# A helical minibinder against type III pantothenate kinase

Let us begin with a tyrosine. It sits on a helix near the end of our target, a type III pantothenate kinase from Weeksellaceae, and offers a binder both an aromatic face and a hydroxyl group.

The target sequence: MGTDIYANLVAAHHLYPEGKKIIIDFGTALTASCIAENGETIGVIIAPGIITSLNSLVGQTAQLPEIELVKPQSVLGLDTVSCMQSGMVYGFLGMVEGFVERINEEVEDQCMVIATGGVSHIYKPLTSKIHIADRLHTLKGLYHLGANI

The starting binder, 71 residues long: NPEAERQLAELRIMAPALAEIRERIDQAEREVIASGYSPDARAKLMEPRSIYARMQELFNEELADYLRENQ

Every structure and binding effect you will meet here was computed, and none was measured.

That tyrosine is Y143. In the starting model, the binder's first helix met it with A17, E20 and I21, and E10 paired with the target's K140. The second helix laid I51, M55, L58 and F59 along the target's helix from T138 to L145, while E62, D65 and E69 gathered around R135 in the preceding loop.

Residues numbered above 100 always belong to the target; lower numbers are the binder's unless I say otherwise. Each design was compared with its parent, the best design up to that point.

## 1. E3F

Bearing the E3F replacement, the binder was predicted to bind about as strongly as its parent. The glutamate, early in the first helix, had no lasting contact, and the phenylalanine only grazed R135. Elsewhere L58 reached L139, while E69 lost its salt bridge to R135. We kept the starting design.

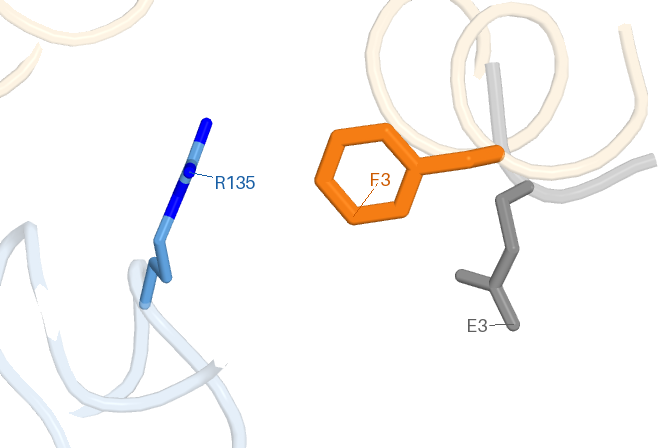
E3F beside target R135, with the old side chain gray, the new one orange and target residues blue, as in all the close-ups. Dashes in these pictures mark polar contacts in a single prediction; the description keeps to bonds found in a majority of the models.

## 2. L11I, R24A and E69R

Introducing L11I, R24A and E69R lowered predicted binding sharply. R24 had hydrogen-bonded to the backbone of A147 and E69 had paired with R135; neither new residue engaged the target. Position 11, once brushing L136, now lay against I149 at the far end of the site. The binder had settled differently, and we cannot say which replacement moved it.

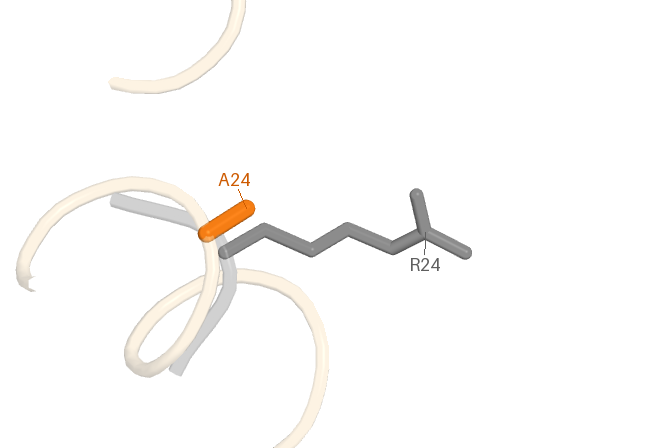
R24A, with the old binder laid onto the new pose and no target residue near enough to draw.

## 3. A9R

The binder with A9R came out as a predicted hit comparable to the parent. Neither alanine nor arginine engaged the target from this spot on the first helix, so the added charge presumably had nothing to act on. It was not kept.

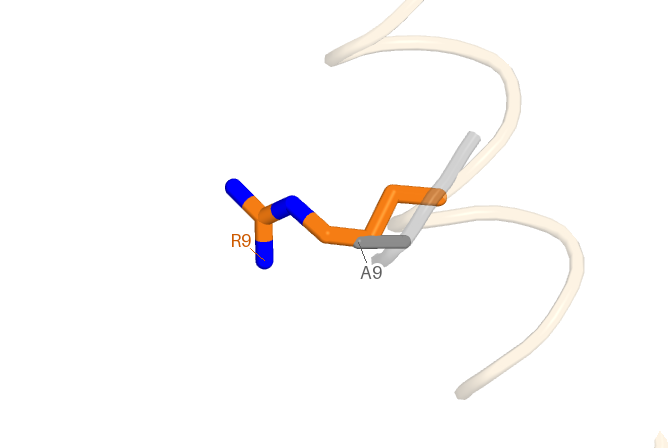
A9R, with no target residue close enough to show.

## 4. D65Q

With D65Q, the binder was expected to hold the target with unchanged strength. The aspartate's salt bridge to R135 gave way to glancing contacts with H121 and R135, and Q7 picked up a hydrogen bond to that arginine. With E62 still nearby, this particular bridge seemed dispensable. The parent stayed.

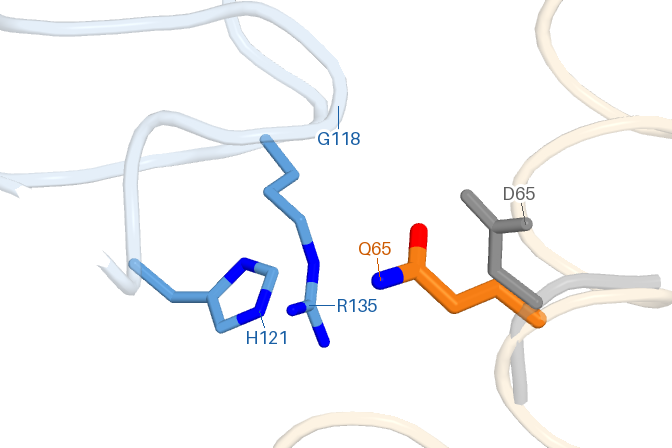
D65Q near target G118, H121 and R135.

## 5. E10Q, E20L and F59L

Making E10Q, E20L and F59L together cut predicted binding steeply. The neutral Q10 rested on L136 without the bridge to K140. L20, unable to hydrogen-bond, left Y143, and the smaller L59 only skimmed L139, where phenylalanine had packed. I21 also lost Y143 and A147. Any of these losses could have contributed.

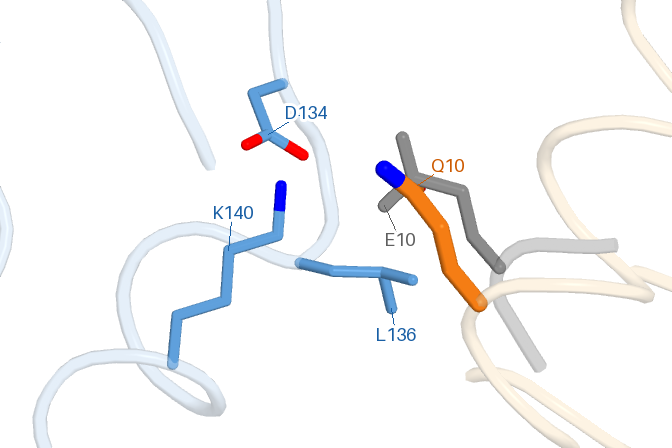
E10Q among target D134, L136 and K140.

## 6. E10S, I51S and M55F

The design with E10S, I51S and M55F was a far weaker predicted hit than the parent. Its placement was too uncertain to read new contacts from. We know what was removed: the acid facing K140, the isoleucine covering L142 and L145, and the methionine spanning L139, L142 and Y143. A small polar serine and a rigid ring may have suited that hydrophobic surface poorly.

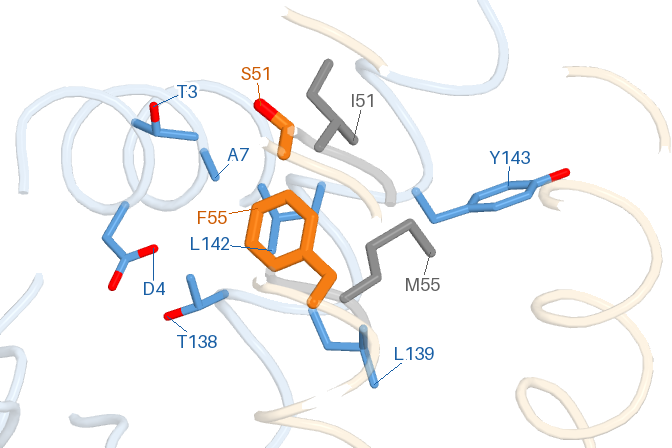
M55F and I51S laid onto the earlier pose, with target T3, D4, A7, T138, L139, L142 and Y143.

## 7. Q7R, E20M and R54K

Carrying Q7R, E20M and R54K, the binder was predicted to bind much less strongly. R7 pressed against R135, which glutamine had merely brushed, bringing like charges together. M20 gave up both the hydrogen bond and the packing with Y143. K54 retained L142 but lost the salt bridge to the target's D4, and I21 and R24 no longer packed against A147. The causes could not be separated.

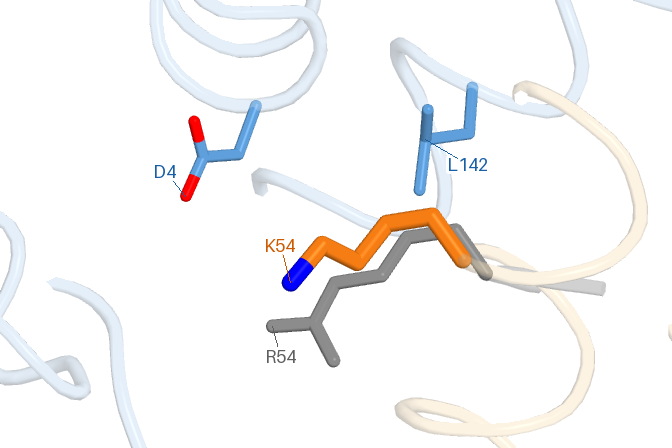
R54K beside target D4 and L142.

## 8. M14R, I21M and E62A

Introducing M14R, I21M and E62A reduced computed binding. M14 had covered L139, I21 had lain across Y143, G146 and A147, and E62 had held R135 and L136. The binder took up another pose, in which none of the three positions engaged the target. Putting a charge against L139 was one plausible cause among several.

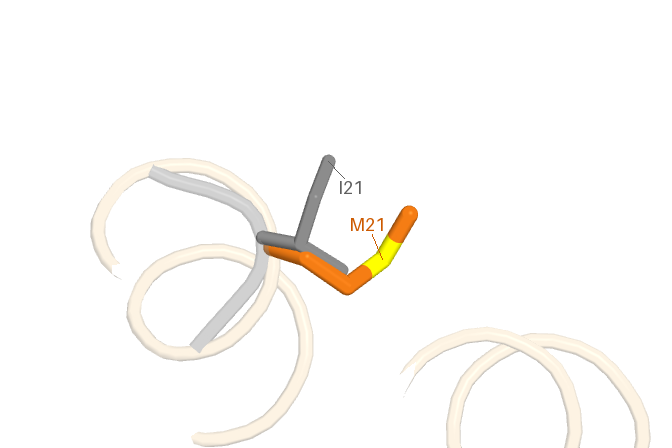
I21M, with the old binder laid onto the new pose and no target residue within drawing range.

## 9. E3F, M46R and E69L

The binder with E3F, M46R and E69L was a far stronger predicted hit, and it became the parent. This time F3 settled against H121 and R135, both flat groups that suit an aromatic ring. Position 46 stayed clear of the target, and L69 gave up the bridge to R135. M14 gained K140 and L58 gained L139. Remember that E3F alone had changed little, so the credit belonged to the combination, and the contacts did not fully explain it.

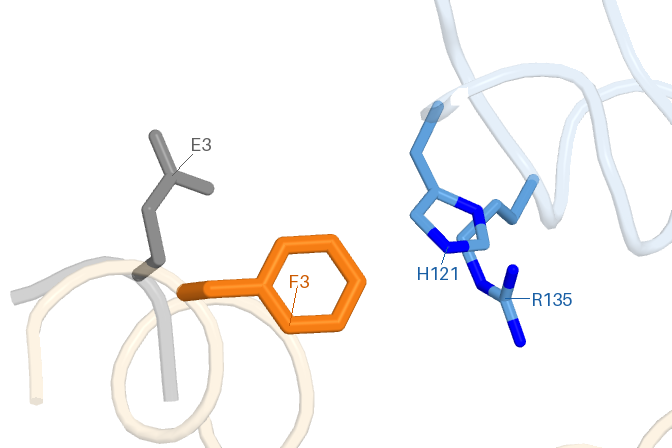
E3F with target H121 and R135.

## 10. Q7E, A17I and E62I

Bearing Q7E, A17I and E62I, the binder was predicted to bind far less strongly. E7 formed a salt bridge with R135, and I17 added L139 to alanine's contact with Y143. But I62 lost the glutamate's bridge and only skirted R135 and L136. F3 came away from H121 and R135, and E10 switched from K140 to R135. New salt bridges, you see, did not guarantee a gain.

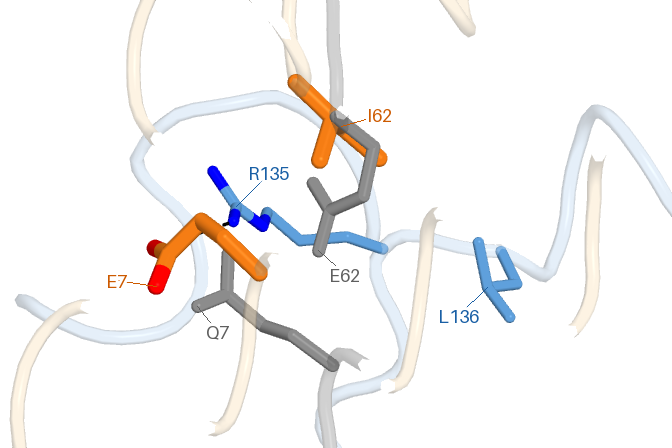
E62I and Q7E near target R135 and L136.

## 11. A17R, R24H and R54M

Introducing A17R, R24H and R54M left predicted binding intact. R17 still lay against Y143, and H24 stayed on A147 without the backbone hydrogen bond. M54 traded the salt bridge for packing against the target's T3 and D4, while keeping L142. Those two polar links appeared replaceable, at least in this combination. The parent stood.

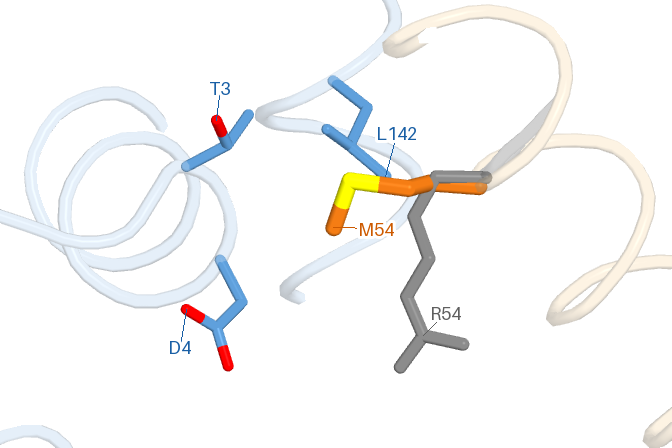
R54M with target T3, D4 and L142.

## 12. A17L

A17L gave a predicted hit on a par with the parent. Leucine met Y143 as alanine had, so the position apparently had room to spare. E10 again moved from K140 to R135 and I13 reached L136, while M14 lost K140 and F59 lost L139. The exchanges may have balanced out, and alanine stayed.

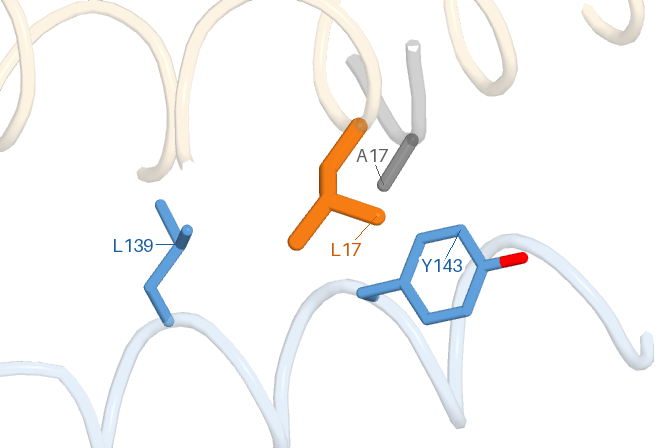
A17L beside target L139 and Y143.

## 13. P48L

With P48L, the binder was predicted to bind more strongly, and we carried it forward. Proline, in the second helix, had touched I149; leucine reached G146 as well, and K44 also came against I149. Glycine leaves a helix surface open, and the longer hydrophobic side chain probably covered it better. Removing a proline may also have steadied the binder's helix.

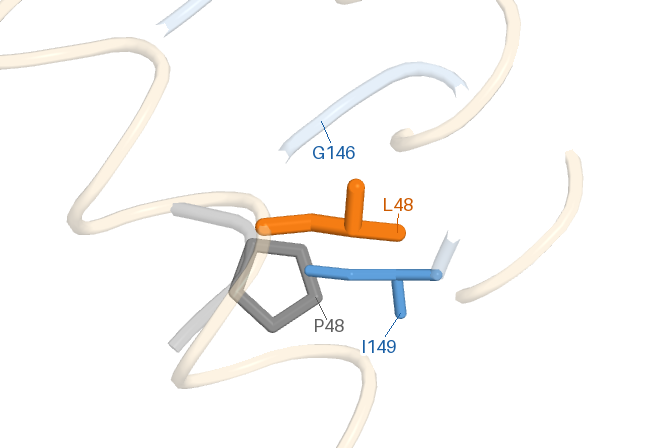
P48L with target G146 and I149.

## 14. M55L

Introducing M55L lowered predicted binding substantially. Leucine kept L139 and L142 but lost Y143. On the other helix, E10 turned from K140 to R135, M14 lost K140, and I13 met L136. Similar shifts had been tolerated with A17L, which points toward position 55 itself. Methionine's long, unbranched chain probably spanned the three target residues as leucine could not.

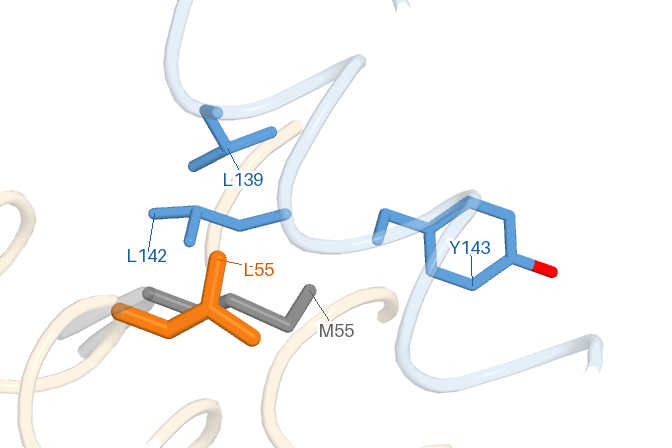
M55L among target L139, L142 and Y143.

## 15. R24I

The binder with R24I was a comparable predicted hit to the parent. The arginine had been hydrogen-bonding to the backbone of G146, A147 and I149, whereas isoleucine made only faint contact with G146 and A147. As histidine had suggested, these bonds seemed to add little, perhaps because water competes for them at the rim. We retained arginine.

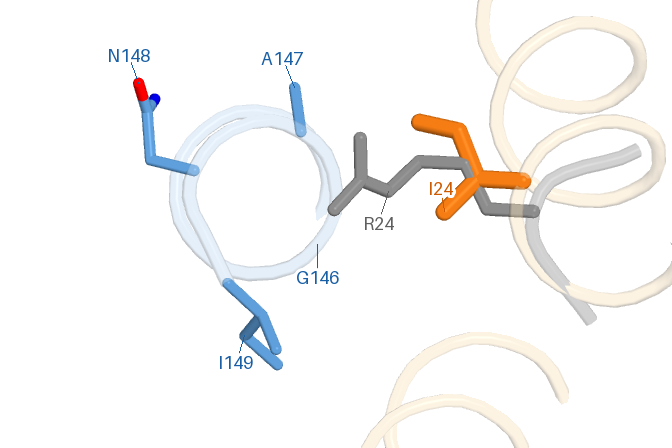
R24I near target G146, A147, N148 and I149.

## 16. Q7N, A17G and I21L

Carrying Q7N, A17G and I21L, the binder was expected to bind much more weakly. N7 remained peripheral, brushing R135 and L136, and L11 gained contact with L136. G17 all but lost Y143, while L21 kept Y143 and G146 but not A147. Thinner packing here, along with glycine's tendency to loosen a helix, could account for the drop.

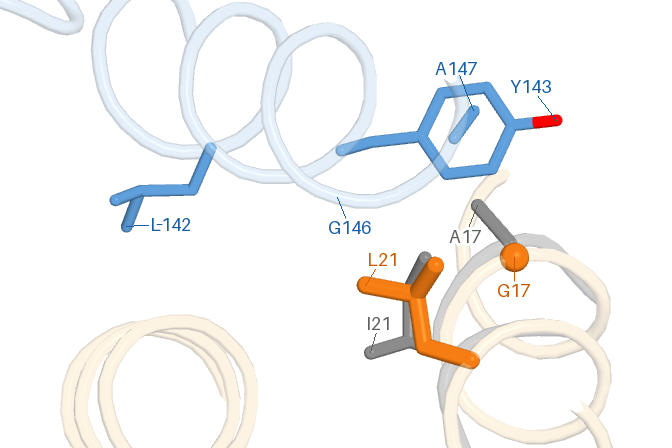
I21L and A17G with target L142, Y143, G146 and A147.

## 17. E20F, L48E and D65N

Introducing E20F, L48E and D65N brought a large fall in predicted binding. The model could not place the binder reliably, so the new contacts were unknown. F20 could not reproduce the hydrogen bond to Y143, and E48 put a charge where leucine had covered G146 and I149. Those seemed likelier causes than N65, since losing that acid had been tolerated with D65Q.

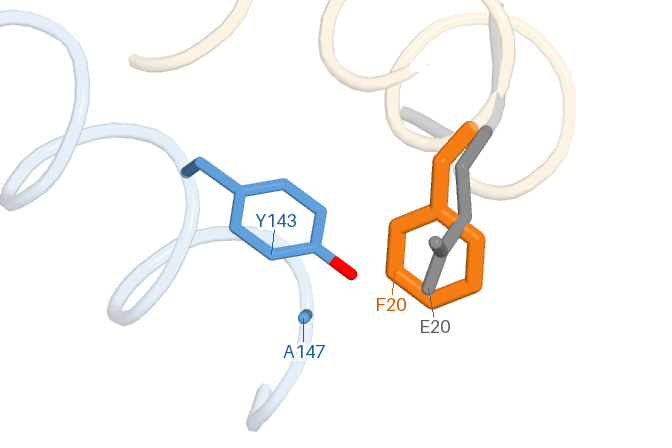
E20F laid onto the earlier pose, beside target Y143 and A147.

## 18. E10V

E10V made a far weaker predicted hit than the parent. Valine kept the contact with L136 and removed a like-charge encounter with D134, but it could not pair with K140. The binder shifted, with F3 losing R135, M14 losing K140 and I21 losing A147. Since A17L had tolerated a switch to R135, what probably mattered was an acid able to reach either basic residue.

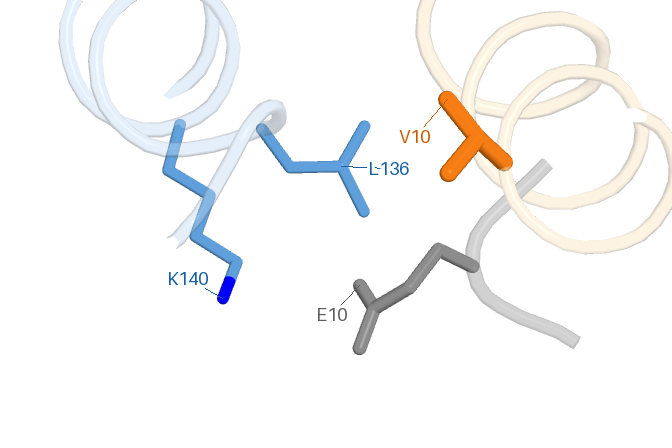
E10V with target L136 and K140.

## 19. K44R, L48P and L58K

Bearing K44R, L48P and L58K, the binder was predicted to bind far less strongly. R44 let go of I149, and proline at 48 kept I149 but lost G146, reversing the earlier gain. K58 held T138 but left L139, a poor partner for a charge. I25 reached I149, but packing fell away between E20 and Y143, E47 and I149, and I51 and G146. The parent remained.

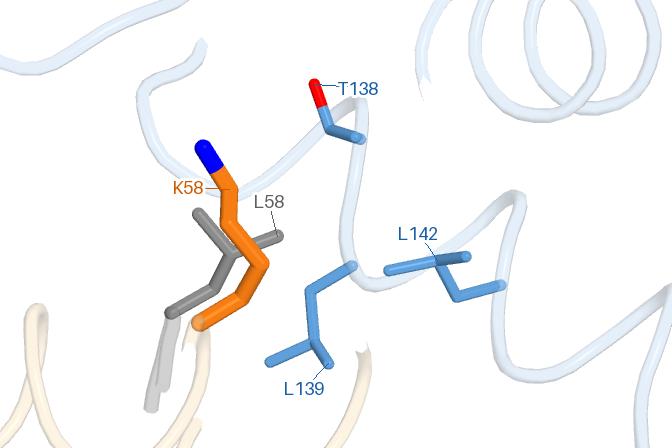
L58K near target T138, L139 and L142.

## What this target wants

The best design was number 13, which carried E3F, M46R, P48L and E69L. It was predicted to bind far more strongly than the start, with a confidently modelled interface.

Its sequence: NPFAERQLAELRIMAPALAEIRERIDQAEREVIASGYSPDARAKLRELRSIYARMQELFNEELADYLRLNQ

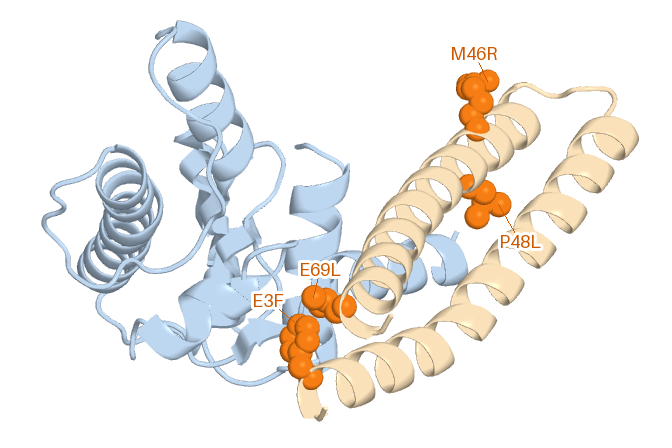
The whole final complex, with the target pale blue, the binder pale orange and the side chains that differ from the start as orange spheres.

So what should you take away? The predictions favored hydrophobic cover along the target's helix from L139 to I149, supplied by binder M14, I21, L48, I51, M55, L58 and F59. Single replacements gave the clearest evidence: methionine over leucine at 55, and leucine over proline at 48. Support for the others came from their contacts and from combined replacements.

Around that core, the predictions favored glutamate at 10, within reach of K140 or R135. Glutamates at 20, bonded to Y143, and at 62, paired with R135, also looked worth keeping, though neither was tested alone. Phenylalanine at 3, against H121 and R135, helped only as part of the set with R46 and L69. There was more freedom at 9, 24 and 65, and some at 17 and 54.

The things to avoid, by these predictions, were neutralizing position 10 and swapping the methionine at 55 for a branched leucine. Less certainly, they also argued against charged or small polar side chains in the hydrophobic core, glycine at 17, and a positive charge next to the target's R135.